The target is an LpdD-like chaperone-like domain-containing protein from Lactobacillaceae, possibly a single domain of it: MHVKTLASTEQTVQFAVTETDYTMHLKLERQTSDLLIQIIGGDVPHYGVITTVDKTGKALTTALPSRPGHVHQEKVLIDQVLKTVKPLITNNAVLVSGMHVNEITPAQMRAAMPMAHELGVALAKWLKAHPDQTQVVTYAK

The starting binder is a nanobody: QVQLQESGGGLVQPGGSLRLSCAASGFTFSFYTMNWVRQAPGEGREWVSSIIYLGSLTYYADSVKGRFTIARDNVKNTLYLLMDSLKSDDTAVYYCARAEFFAYEGLEAMDSWGQGTQVTVSS

Co-folded model of the target and the binder:
């Protein structure tokens, strides 16, 4: 399972991993020390679940609205990425995920968690190599 | 045929411990998220805990967090629930339930159920 770096700047990175005929992407955008992390892919990328993490490591997850009888299950993908990334979150983070694979097969489902794991490992390595920049904060009187 | 058989229930005093087991057969156990769900007398079913198919992630209801531990052995096709610091409120029939790969806590996502094992916590 090979993670590819598609783009990288000092404050952004995009990774992709492909297995069993579909691709999962992880996109990071950093605002000073705040992180926006997107875990998306498959045939119809979308947003199903959002998790917020604060600097103490507290995580809160909200499932976005869906059609009746449908439950967004991408929380587990976010949680898998967080296992490696959470210790490196220094302030606020927002993680969003959404994946849809048309007529997903058991092999594709089995690959999803290892793919999310490898993306989390790649992001953790990137964060260690690109530390936060210190910013001067001044307040109005 | 999917088969789930719970065992390990019994009578225990408050503060006591029990270990529940669920033997699974008729499907590839390591492909599914497994759950514990309980039903107290006169109440609906309440999700208790889930463990993802790789065992890498576990989830707990707030009412049991810190007291219960879910585990799985994918070689022996067995799901476990270690229950410590039991309270009278934990008295219920405990069910083992199978869910789709990622599904957890939502009862509607559970497609196969065991027969249940009784846990009674009383002084």

The site is a largely helical surface. The binder's CDR2 loop lies against target Val76, Asp79, Lys83 and Met113, CDR1 meets Arg110, and CDR3 reaches from Gln73 to Pro106. Numbering is sequential along each chain and follows no antibody scheme. All structures and binding effects here are computed, not measured.

What happens when the starting binder takes Tyr53→Gln and Phe101→Ile?

Prediction: The mutant ranks worse. Tyr53 hydrogen-bonds to the target backbone at Arg110 and Met113, while Phe101 rests on target Pro106, Met109 and Arg110. The model cannot place the mutant reliably, and neither mutation can be blamed alone.

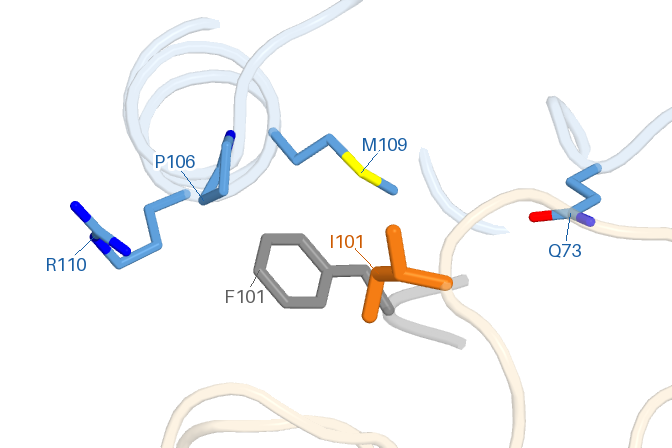
Phe101→Ile overlaid on the starting pose, with the old side chain gray, the new one orange, and target Pro106, Met109 and Arg110 blue. Throughout, dashed lines are the polar contacts of just the one model drawn; the text counts only contacts that most of the models share.

How does Leu57→Val fare?

Prediction: It is a poorer predicted binder than the start. Leu57 lies against target Val76, Asp79 and Lys83. The shorter valine may not reach them, though its own placement is uncertain.

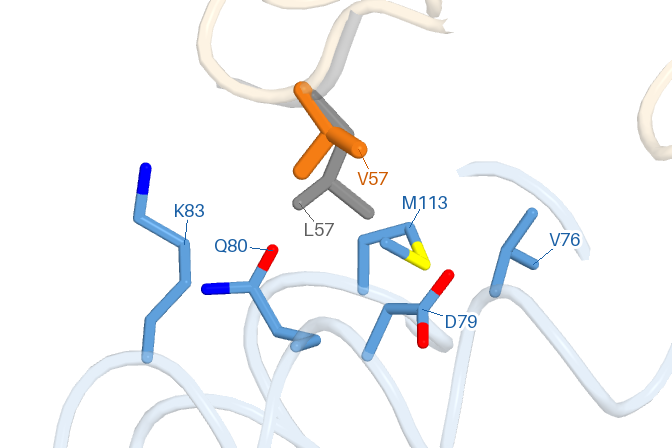
Leu57→Val on the starting pose, near target Val76, Asp79 and Lys83.

What about Phe31→Asp with Leu54→Tyr?

Prediction: This mutant ranks far better and becomes the current lead. Asp31 keeps phenylalanine's contact with target Arg110 and adds a salt bridge. Where leucine meets only target Pro114, Tyr54 also reaches Gln80, Met113 and His117. Nearby, binder Tyr53 gains a hydrogen bond to the target's Met109 backbone, and Gly55 gains one to target Lys83, while Ser56 loses its bonds to target Gln80 and Lys83. Charge pairing and broader packing may both contribute.

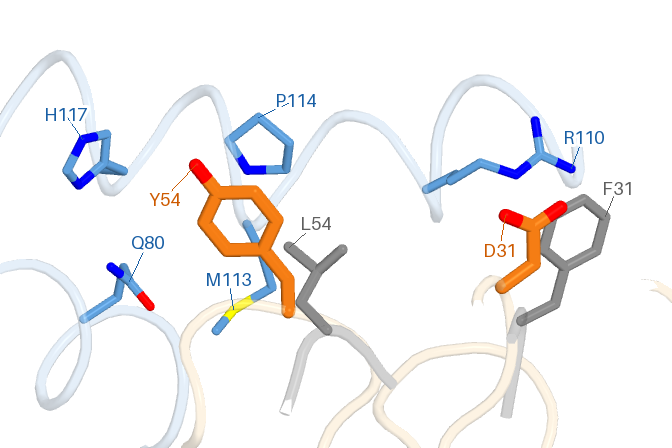
Leu54→Tyr and Phe31→Asp with target Gln80, Arg110, Met113, Pro114 and His117.

On this lead, what do Tyr53→Trp and Tyr104→Ser do?

Prediction: By the model, the mutant is far less likely to bind. Tryptophan lacks the hydroxyl that probably ties Tyr53 to the target backbone, and serine removes a ring lying on target His72 and Val76. With no dependable structure, either loss could be responsible.

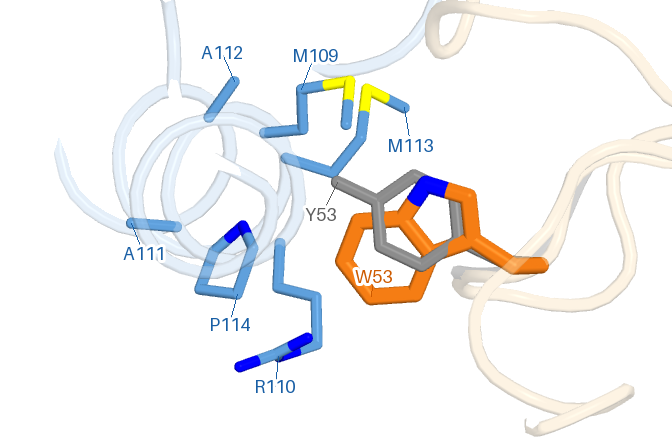
Tyr53→Trp beside target residues Met109 through Pro114.

Where does Tyr59→Val rank?

Prediction: It ranks far worse than the current lead. Tyr59 covers target Val76 and hydrogen-bonds to Asp79. The mutant's pose is unresolved, but valine has neither the reach nor the hydroxyl, which plausibly explains the drop.

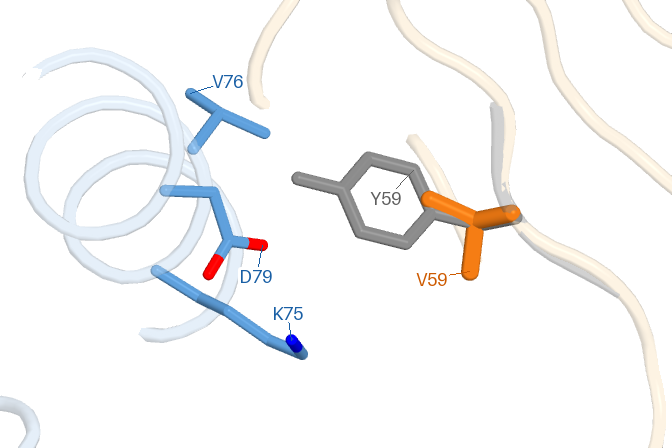
Tyr59→Val on the lead's pose, near target Lys75, Val76 and Asp79.

What if Tyr54→Trp accompanies Tyr59→Ile?

Prediction: The result is a far poorer predicted binder. Isoleucine cannot hydrogen-bond to target Asp79, and tryptophan may fit badly among target Gln80, Met113, Pro114 and His117. The model settles on no clear arrangement, and the change at 59 could suffice, so this says little about Trp54.

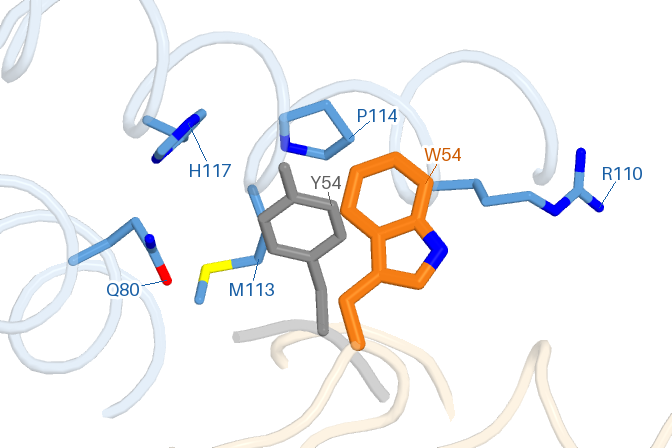
Tyr54→Trp on the lead's pose, near target Gln80, Met113, Pro114 and His117.

What is the effect of Phe101→Gly?

Prediction: The mutant ranks better, and Gly101 is carried forward. Phenylalanine's contacts with target Pro106, Met109 and Arg110 shrink to a graze of Met109, which binder Glu100 now leans on. Contacts alone do not readily explain the gain; glycine may relieve crowding or let CDR3 bend more comfortably.

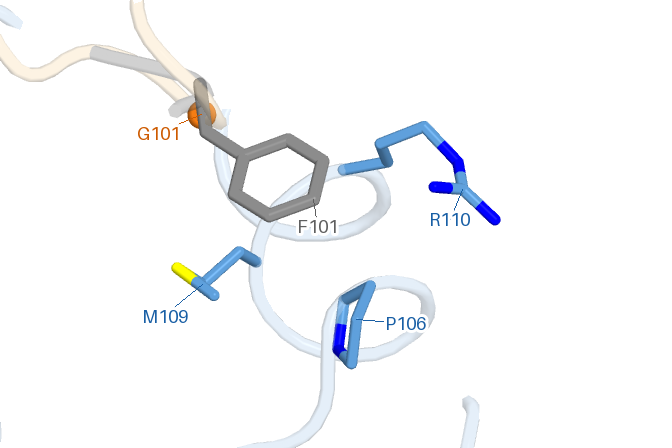
Phe101→Gly with target Pro106, Met109 and Arg110.

How does the current lead respond to Tyr104→Gln?

Prediction: The mutant is less likely to bind, by the model. Tyr104 sits against target Val76, whereas glutamine only brushes Gln73 and Val76. A ring probably covers the nonpolar valine better than a flexible amide does.

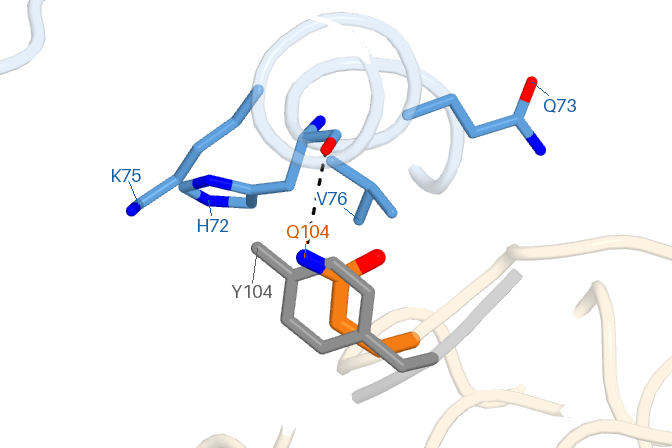
Tyr104→Gln with target His72, Gln73, Lys75 and Val76.

What comes of Tyr53→Met?

Prediction: It ranks far worse. Methionine touches target Met109 and Arg110, but gives up tyrosine's packing on Met113 and its hydrogen bonds to the backbone of Met109, Arg110 and Met113. Binder Tyr54, Gly55 and Tyr59 also lose contacts, suggesting that Tyr53 helps seat the whole of CDR2.

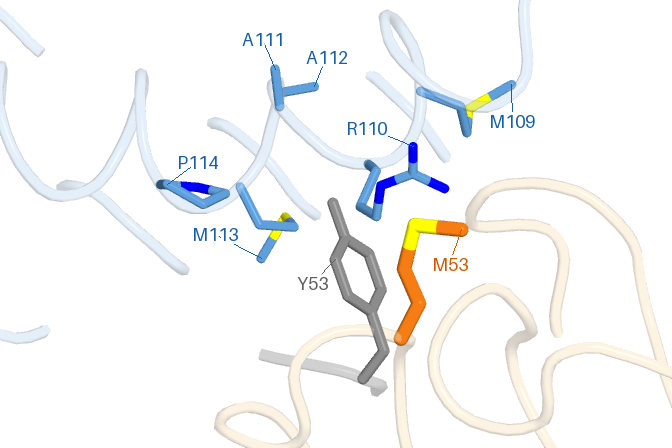
Tyr53→Met beside target Met109, Arg110 and Met113.

And Ser56→Asp?

Prediction: It ranks about the same, so the current lead stands. Serine and aspartate both merely skim target Lys83. An opposite charge apparently adds little without close contact.

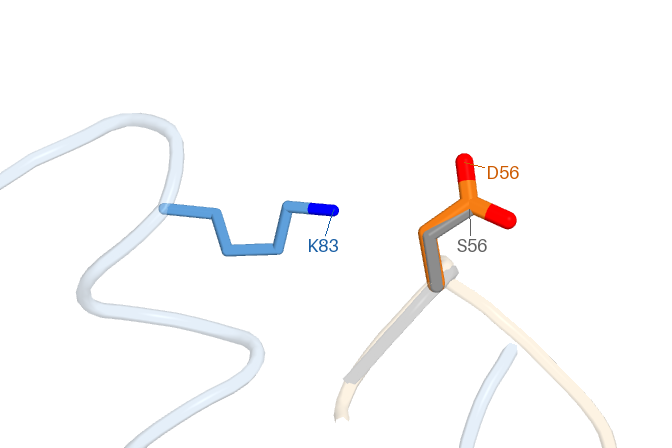
Ser56→Asp near target Lys83.

How do Leu57→Thr and Glu100→Phe fare together?

Prediction: They make a far poorer predicted binder. Thr57 trades leucine's packing on target Asp79, Gln80 and Lys83 for a hydrogen bond to Lys83, and binder Tyr59 loses its packing on Asp79. Phe100 keeps glutamate's contacts with target Pro106 and Met109 and adds target Ile104. Lost packing at 57 would fit the valine result, but Phe100 may share the blame.

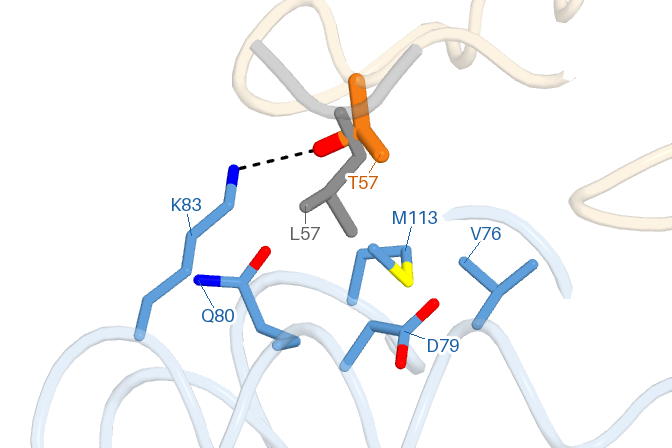
Leu57→Thr with target Asp79, Gln80 and Lys83.

What about Glu100→Asp with Phe102→Met?

Prediction: Modelled binding is essentially unchanged, and the pair is not kept. Asp100 lets go of target Pro106 and Met109. Met102 retains phenylalanine's contacts with target Val76, Leu77, Ala112 and Met113, though not Gln73. This greasy patch seems to accept a flexible hydrophobic chain, although the mutations could be offsetting each other.

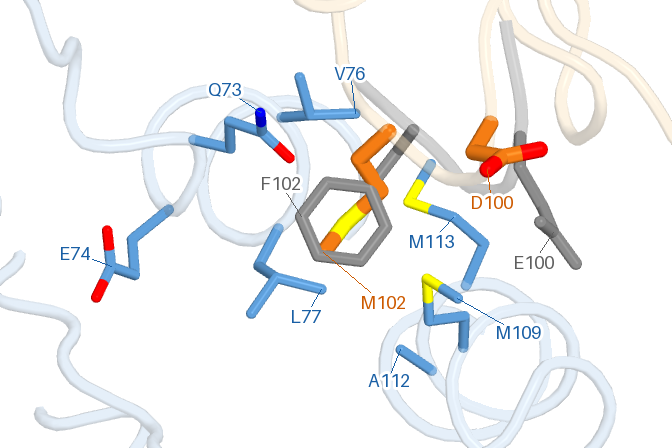
Phe102→Met and Glu100→Asp with target Val76, Leu77, Met109 and Met113.

What follows from Tyr54→Glu and Phe102→His?

Prediction: The mutant ranks far worse. It has no trustworthy pose, but both mutations bring polarity to largely nonpolar contacts: glutamate where tyrosine covers target Met113 and Pro114, and histidine where phenylalanine meets target Val76 and Leu77. Either could be costly.

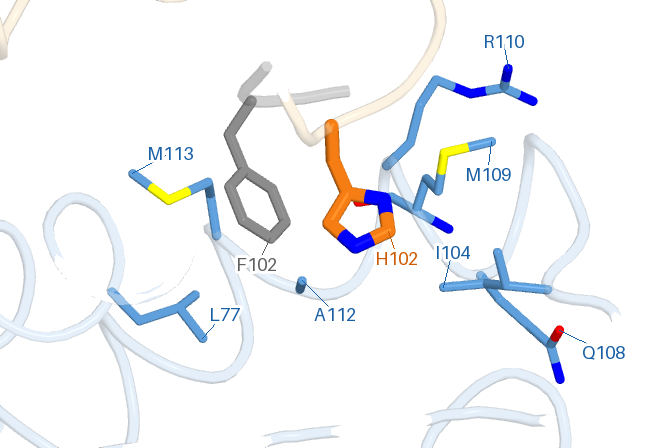
Phe102→His on the lead's pose, near target Leu77, Ala112 and Met113.

How does Glu100→Leu with Tyr104→Arg compare?

Prediction: The model finds it far less likely to bind. Leu100 adds target Ile104 and Thr105 to glutamate's contacts, while binder Arg104 leaves target Val76 and forms a backbone-to-backbone hydrogen bond with Val71. The nanobody shifts, parting Ile52 from target Val76 and Tyr53 from target Arg110. The new contacts apparently cannot repay those central losses.

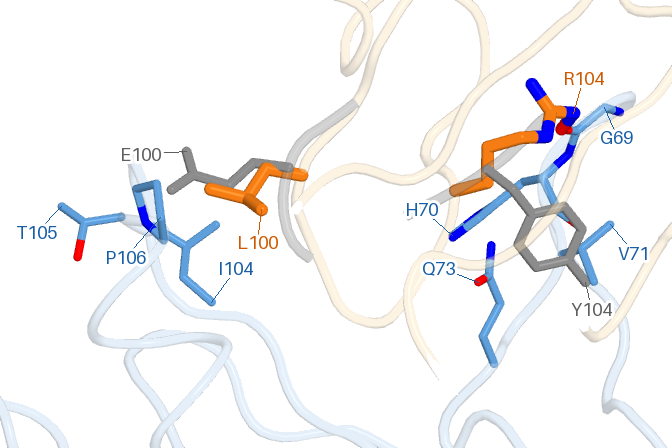
Tyr104→Arg and Glu100→Leu, with the lead overlaid on the new pose, near target Val71, Ile104, Thr105 and Pro106.

What do Ser56→Gly and Phe102→Met give?

Prediction: They give a better predicted binder, which becomes the current lead. Gly56, like serine, hardly reaches target Lys83. Met102 keeps phenylalanine's contacts with target Gln73, Val76, Leu77 and Met113 but not Ala112, and binder Glu100 releases target Met109. The contacts offer no clear cause. Glycine may ease the CDR2 turn or methionine may fit more comfortably, but neither is tested alone.

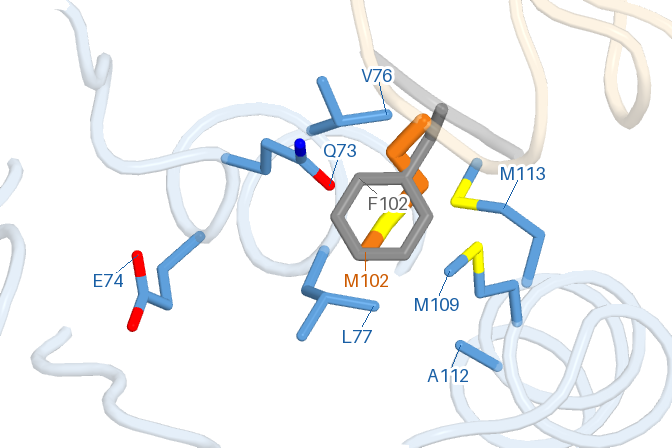
Phe102→Met with target Gln73, Val76, Leu77 and Met113.

The best design overall carries Phe31→Asp, Leu54→Tyr, Ser56→Gly, Phe101→Gly and Phe102→Met, and ranks far better than the start: QVQLQESGGGLVQPGGSLRLSCAASGFTFSDYTMNWVRQAPGEGREWVSSIIYYGGLTYYADSVKGRFTIARDNVKNTLYLLMDSLKSDDTAVYYCARAEGMAYEGLEAMDSWGQGTQVTVSS

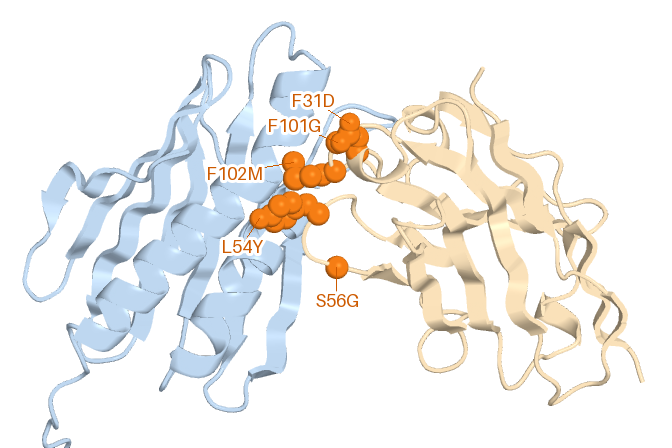
The final complex, with the target pale blue, the binder pale orange and side chains that differ from the start as orange spheres.

Against this target, the predictions favor an interface carried by the binder's CDR2. They favor tyrosine at 53 to hydrogen-bond with the target backbone around Arg110, leucine at 57 to lie along target Asp79, Gln80 and Lys83, and tyrosine at 59 to cover target Val76 and bond to Asp79. Tyr54, over target Met113 and Pro114, is favored jointly with Asp31 beside target Arg110, although the final model shows Asp31 packing there without the salt bridge.

In CDR3, they favor glycine at 101, a hydrophobic methionine or phenylalanine at 102 against target Val76, Leu77 and Met113, and tyrosine at 104 over target Val76. The best combination pairs Met102 with glycine at 56, a position that makes little contact.

The predictions argue against replacing the binder's hydrogen-bonding tyrosines, shortening Leu57 or swapping the ring at 104 for a polar chain. Less certainly, since the evidence comes from paired mutations, they also disfavor more polar residues at 54 and 102 and large hydrophobic ones at 100.